# Side chains at a nanobody interface with a DUF3850 protein

The target was a bacterial DUF3850 domain-containing protein.

Target sequence: MSKTHHLKTDHDMFRAVIAGKKTCEIRFDDRGFKVGDTLILKETLYTGEEMKGSESMPLIYTGYEHMTKIKHILRGPVYGLMEGWVILSI

Starting nanobody, numbered sequentially along its chain: QVQLVESGGGLVQAGGSLRLSCAASGSTLSDYYVGWYRQAPGKQRDFLAVILINGGAYYADSVKGRFTISRDNAKNTAYLQMNSLKVEDTAVYYCAARTYGRRRTQYWGQGTQVTVSS

This is the structural model for those sequences.
């Protein structure tokens, strides 16, 4: 049975996915991604960089989401991609 | 461009209440994520609350249950209702509006002083 994964997504990356320009996700695989799994990309109000080390920019979701499925997984280490990291084709 | 002016600050005794206003001009505030922040002397600016375009509200743990953010679109104004005030709530309070769309920009008011006396 396929799983559903909820992923925090920065505004600019979220928009690029919606526009069809960004067709992959680069993630550390801490949850066992598999081909056919569903991704719910969840737009955040502040970027991951803005939230780093700042109490004035907490994790808040905007409410915009995008559902997609994993078509292919490239698993590191390969091509500079580190062990434990994956590129998910969507 | 939106212009933001905070008001409603002042001196209040501990346990009291204040309502801050953030009046917007130059743009329609309902098109923004609107937040409240505060900064005490020598400290970093702290997040307090935000109201999203869809009306959802989020609060910092330190103020949850005591503070309420709201927006009146007809008056183009956002509010922060502050109850059960404590001396540690003493700070300059700022409202901010963050755009939604192709580029994300944040606009700040000039701030209003809140002083809570024991």
């Amino acid at each position: 049975m396929s799983k559903t994964h909820h992923l925090k997504t920065d505004h600019d990356m979220f928009r690029a996915v919606i526009a069809g320009k960004k067709t992959c996700e680069i993630r550390f695989d801490d949850r066992g991604f598999k081909v056919g799994d569903t991704l719910i990309l969840k737009e955040t109000l502040y970027t991951g960089e803005e939230m780093k080390g700042s109490e004035s920019m907490p994790l808040i979701y905007t409410g915009y989401e995008h559902m997609t499925k994993i078509k292919h997984i490239l698993r590191g280490p390969v091509y500079g991609l580190m062990e434990g990291w994956v590129i998910l084709s969507i | 461009q939106v212009q933001l002016v905070e008001s409603g600050g002042g001196l209040v005794q501990a346990g009291g209440s204040l309502r801050l206003s953030c009046a917007a001009s130059g743009s329609t505030l309902s098109d923004y994520y609107v937040g409240w922040y505060r900064q005490a002397p020598g400290k970093q600016r702290d997040f307090l609350a935000v109201i999203l375009i869809n009306g959802g509200a989020y609060y910092a743990d330190s103020v949850k249950g005591r503070f309420t953010i709201s927006r009146d679109n007809a008056k183009n104004t956002a509010y922060l209702q502050m109850n059960s005030l404590k001396v540690e709530d003493t700070a300059v309070y700022y409202c901010a509006a963050r755009t939604y769309g192709r580029r994300r920009t944040q606009y700040w008011g000039q701030g209003t002083q809140v002083t809570v006396s024991s």

All structures and binding outcomes here came from prediction, and none was measured.

## The CDR2 and CDR3 loops

The first variant combined L52N, R98K and Y100W. In the starting nanobody, L52 rested on target T62, R98 lay against target L45 and Y46 and formed a salt bridge with E50, and Y100 touched target R15 and Y64. The combination was expected to hurt binding. No dependable pose emerged, and no single substitution could be blamed.

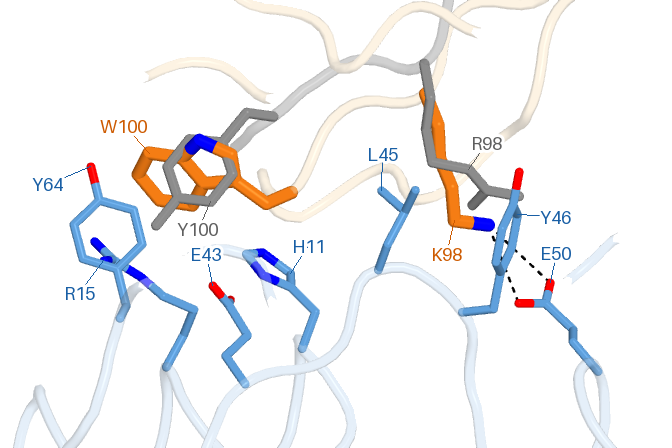
R98K and Y100W near target R15, L45, Y46, E50 and Y64, with old side chains gray, new ones orange and target residues blue. These views use one predicted model apiece and draw its polar contacts as dashes; the description keeps to bonds found in a majority of the models.

R102N replaced a CDR3 arginine that only grazed target H11. It was expected to help, and the variant became the reference for subsequent comparisons. The asparagine merely brushed target D12 and R15. Elsewhere, binder R98 gained a hydrogen bond to the target's L45 backbone, binder Y37 reached target M57, and binder L52 replaced V50 against target I60. Removing a positive charge near target R15 may have let the loop settle.

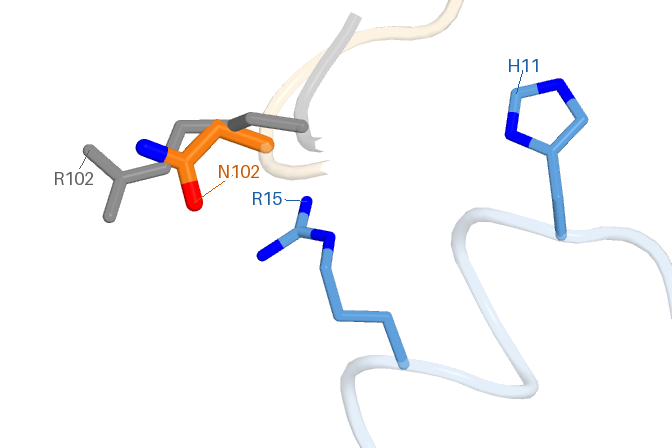
R102N beside target H11 and R15.

R98K was then tested alone, altering the arginine that met target L45, Y46 and E50. This was expected to hurt, and the model could not place the nanobody reliably. Lysine kept the charge, so its shorter reach or different hydrogen-bonding geometry may have mattered in this background.

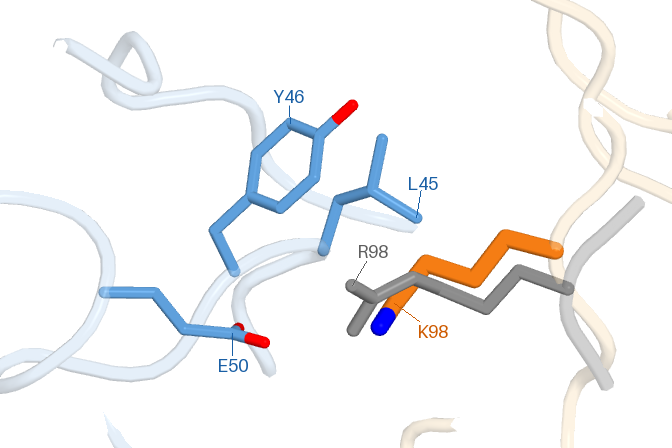
R98K with target L45, Y46 and E50.

The next variant joined V50W, L52H and Y58I in CDR2 with G101W in CDR3. Binder V50 had touched target L45, binder L52 target I60 and T62, and binder Y58 target I60, while G101 skimmed target R15. Together the substitutions were expected to hurt badly. The pose was uncertain, and crowding by the tryptophans was only one possible cause.

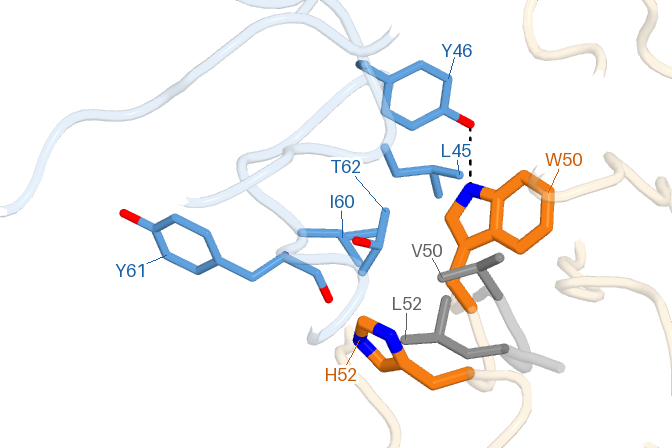
L52H and V50W among target L45, Y46, I60, Y61 and T62.

## The surface around target L45

Y33M removed a CDR1 ring that lay on target L45 and T62. A large loss of binding was expected, and no clear pose was found. Methionine is hydrophobic but flexible, and probably made a poor replacement for the flat, rigid tyrosine.

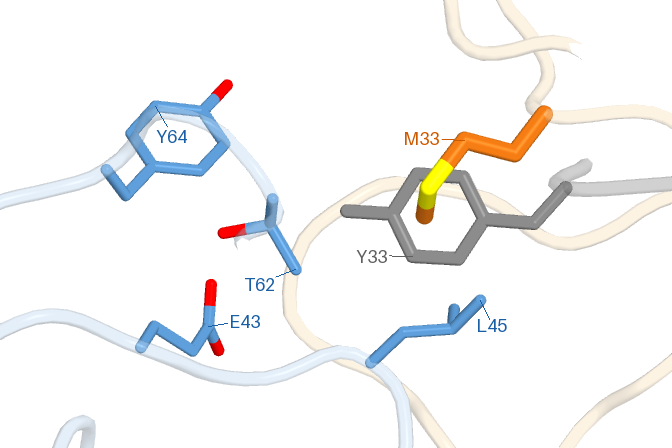
Y33M near target E43, L45, T62 and Y64.

V50W on its own enlarged the valine that rested against target L45. It was expected to hurt. The tryptophan contacted target L45, Y46 and I60, and both it and binder Q106 hydrogen-bonded to Y46. However, binder Y37 lost target M57 and binder L52 lost target I60. The bulky ring may have gained its contacts at the expense of its neighbours' fit.

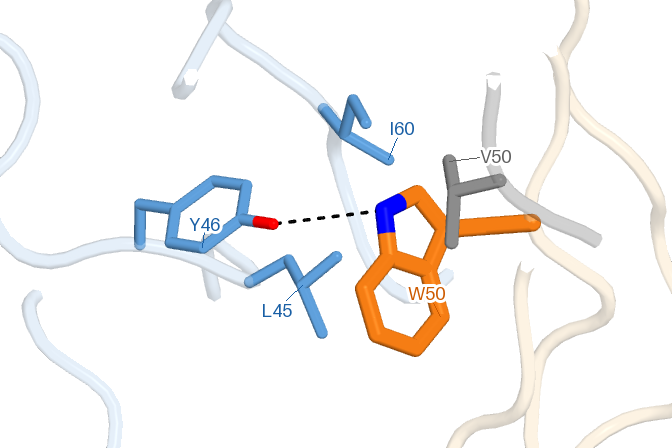
V50W against target L45, Y46 and I60.

Y33R, L52I and R104M came together. Binder Y33 and L52 had covered target L45, I60 and T62, while R104 in CDR3 hydrogen-bonded to target H11 and paired with E43. This set was expected to hurt severely and gave no trustworthy pose. Losing the ring, losing the salt bridge or both could have been responsible.

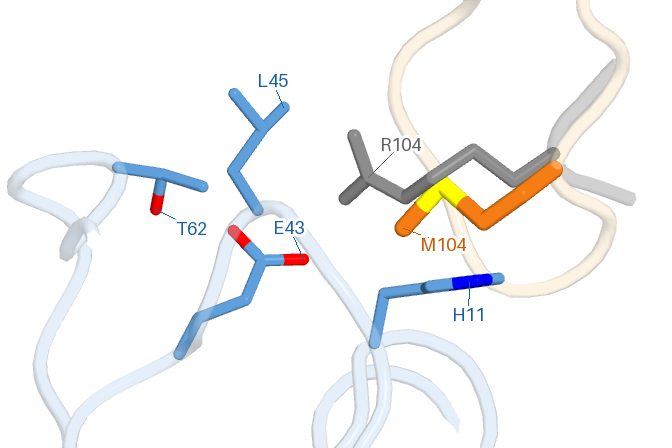
R104M near target H11, E43, L45 and T62, with the variant superimposed on the reference pose.

R98E reversed the charge of the binder residue that lay along target L45 and Y46 and paired with E50. The reversal was expected to hurt greatly. Although the pose was unresolved, repulsion between the new glutamate and target E50 was a plausible explanation.

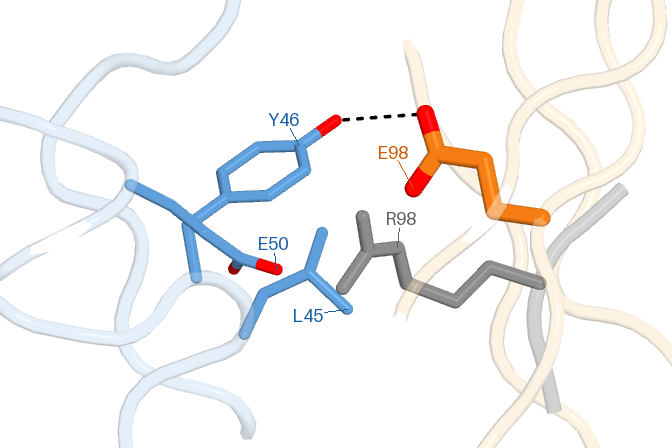
R98E alongside target L45, Y46 and E50.

## Contacts from target H11 to I60

Another variant carried L52V, Y58F, G101P and R104K. Binder L52 and Y58 had shared target I60, with L52 also on T62. Binder G101 lightly touched target R15, and R104 engaged target H11 and E43. The substitutions were expected to hurt substantially, and no credible complex was modelled. Proline could have distorted CDR3, since it restricts the backbone and cannot donate a backbone hydrogen bond, but its effect was not isolated.

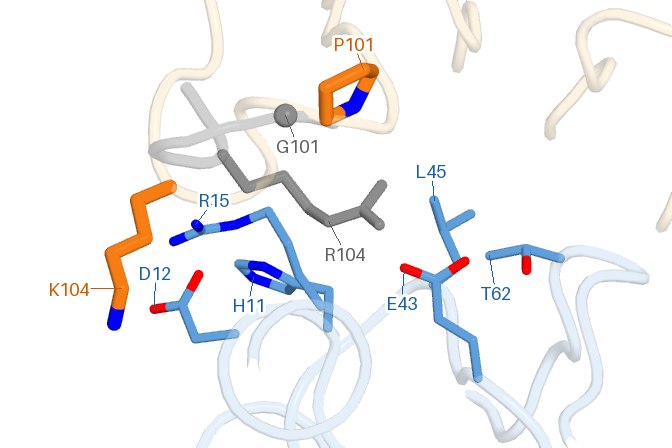
R104K and G101P near target H11, D12, R15, E43, L45 and T62, with the variant overlaid on the reference pose.

Y58Q exchanged the CDR2 ring resting on target I60 for a polar amide. It was expected to make little difference, and the reference was kept. The glutamine only brushed target I60 and Y61. Binder L52 also lost target I60, and binder R98 lost its hydrogen bond to the target backbone. The contacts did not explain this tolerance, but the ring appeared dispensable.

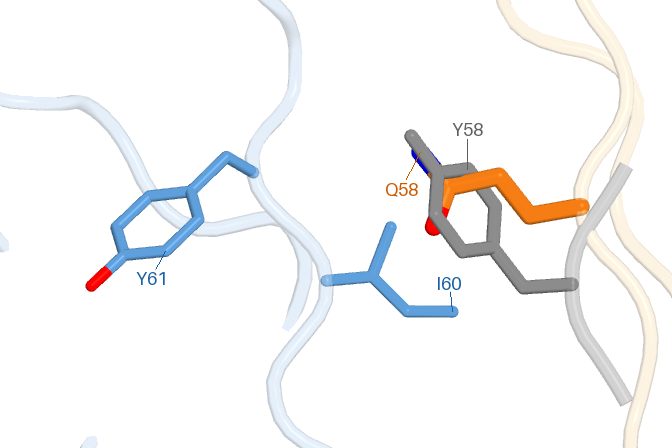
Y58Q beside target I60 and Y61.

## CDR1 and CDR3 against target L45 and Y46

Y33K put a lysine in place of the tyrosine covering target L45 and T62. It was expected to hurt heavily, and the nanobody found no convincing placement. As with methionine, a flexible chain probably could not reproduce the ring's packing, and burying a charge may have added a cost.

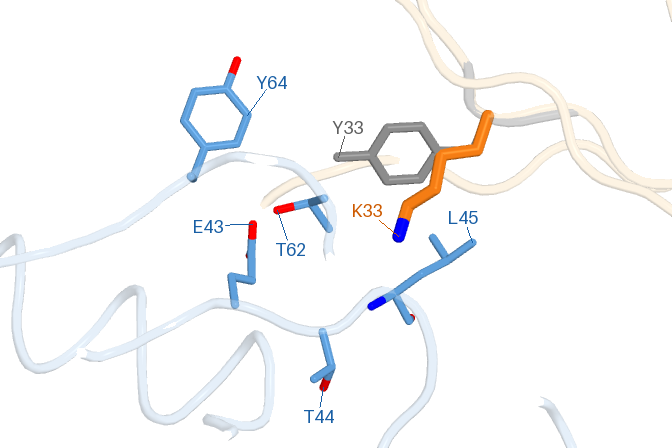
Y33K near target E43, T44, L45, T62 and Y64, with the variant placed on the reference pose.

Y33F, Y58I, R98I and Y100V were tested as a group. The original residues had touched, respectively, target L45 and T62; I60; L45, Y46 and E50; and Y64. The group was expected to hurt. Each substitution removed a polar group, but with the pose in doubt their effects could not be separated. Whether phenylalanine alone would serve at binder position 33 remained open.

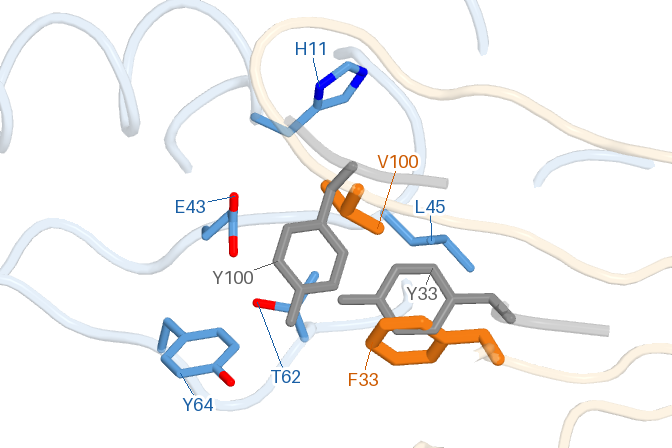
Y100V and Y33F near target H11, E43, L45, T62 and Y64.

R98L placed a nonpolar side chain where arginine had contacted target L45, Y46 and E50. This was expected to hurt markedly, and no well-defined pose resulted. Leucine might suit the hydrophobic neighbours, but it could offer neither a side-chain hydrogen bond nor a positive charge, which probably mattered here.

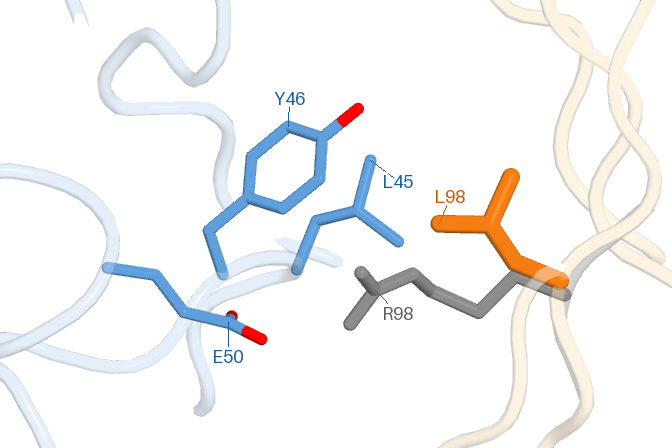
R98L near target L45, Y46 and E50.

R103L changed a CDR3 arginine that had no consistent contact with the target. The substitution was expected to help and was added to the reference. The leucine nestled against target H11 and L45, suggesting that it covered nonpolar surface the arginine had left unused. Binder R104 gave up its hydrogen bond to target H11 and gained a salt bridge with D12. Binder L52 lost target I60, and binder R98 no longer packed against target L45.

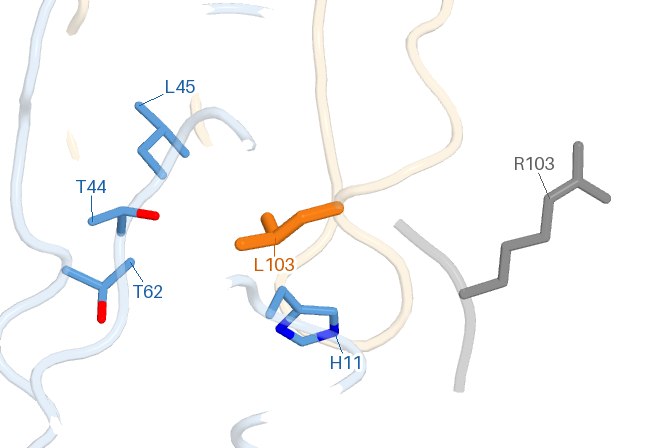
R103L with target H11, T44, L45 and T62, with the earlier binder superimposed on the new pose.

## Loop residues in and beside the interface

T28A and L29I in CDR1 were combined with R98K and T99H in CDR3. Of the original residues, only R98 made lasting contacts, with the target's L45 backbone, Y46 and E50. This variant was expected to help, and it became the reference with all its substitutions. K98 preserved those interactions, while the other new residues stayed clear of the target. Binder V50 regained target I60 and binder L52 packed against target T62, though binder Y100 left target Y64. Since R98K alone had been unfavorable, the accompanying substitutions or the earlier R103L may have accommodated the lysine.

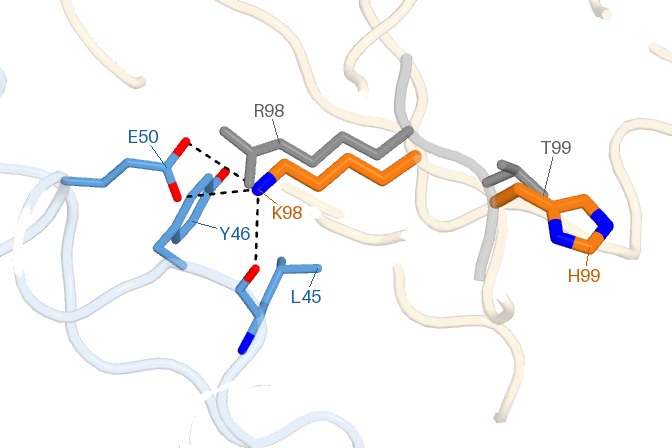
R98K and T99H near target L45, Y46 and E50.

I53V, A57T and Y58Q all lay in CDR2, where Y58 rested on target I60 and the other two made no persistent contact. The set was expected to help and was carried forward. Q58 kept the contact with target I60 and hydrogen-bonded to the L59 backbone. V53 grazed target Y64, and T57 stayed out of contact. Binder F47 gained target S56, and K98 packed against target L45 but lost its salt bridge with E50. Binder Y37 and V50 lost target M57 and L45, respectively. The new hydrogen bond may have contributed, but Y58Q alone had been neutral in an earlier background, so it could not take sole credit.

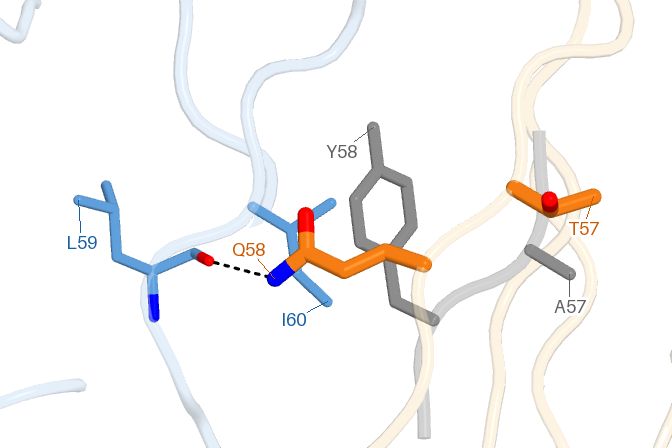
Y58Q and A57T beside target L59 and I60.

## The complete interface

This last variant was the best overall, carrying T28A, L29I, I53V, A57T, Y58Q, R98K, T99H, R102N and R103L. It was predicted to bind far better than the starting nanobody, although its modelled interface was only moderately certain.

Final nanobody: QVQLVESGGGLVQAGGSLRLSCAASGSAISDYYVGWYRQAPGKQRDFLAVILVNGGTQYADSVKGRFTISRDNAKNTAYLQMNSLKVEDTAVYYCAAKHYGNLRTQYWGQGTQVTVSS

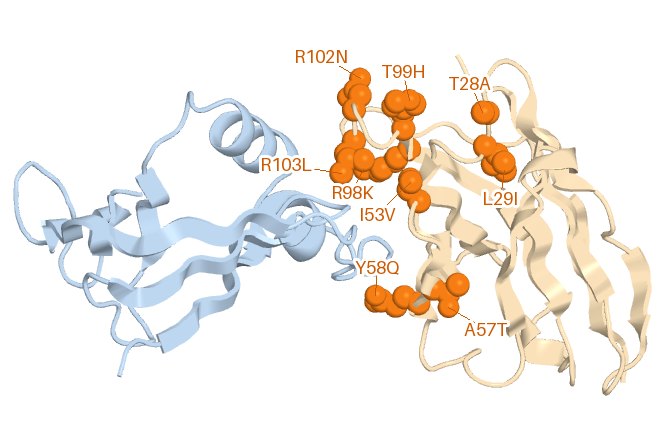
The final complex, with the target pale blue, the binder pale orange and side chains that differ from the start as orange spheres.

The predictions favored a binder that covered the target's exposed L45 and I60 and made polar contacts around them. Binder Y33 and L103 flanked target L45, while binder F47, V50 and L52 covered target S56, P58, I60 and T62. Tyrosine was the preferred residue at binder position 33, a compact side chain at 50 and a hydrophobic one at 103.

Among the polar contacts, binder Y37 hydrogen-bonded to target Y46, binder G101 to target H11 through its backbone, and binder Q58 to the target's L59 backbone. Binder R104 paired with target D12. Binder position 98 favored a long, positively charged hydrogen-bond donor, with lysine succeeding only in a suitable background and the salt bridge to target E50 apparently dispensable. At binder position 102, neutral asparagine was preferred to arginine.

The substitutions to avoid, according to the predictions, were methionine or lysine at binder position 33, tryptophan at 50, and glutamate or leucine at 98.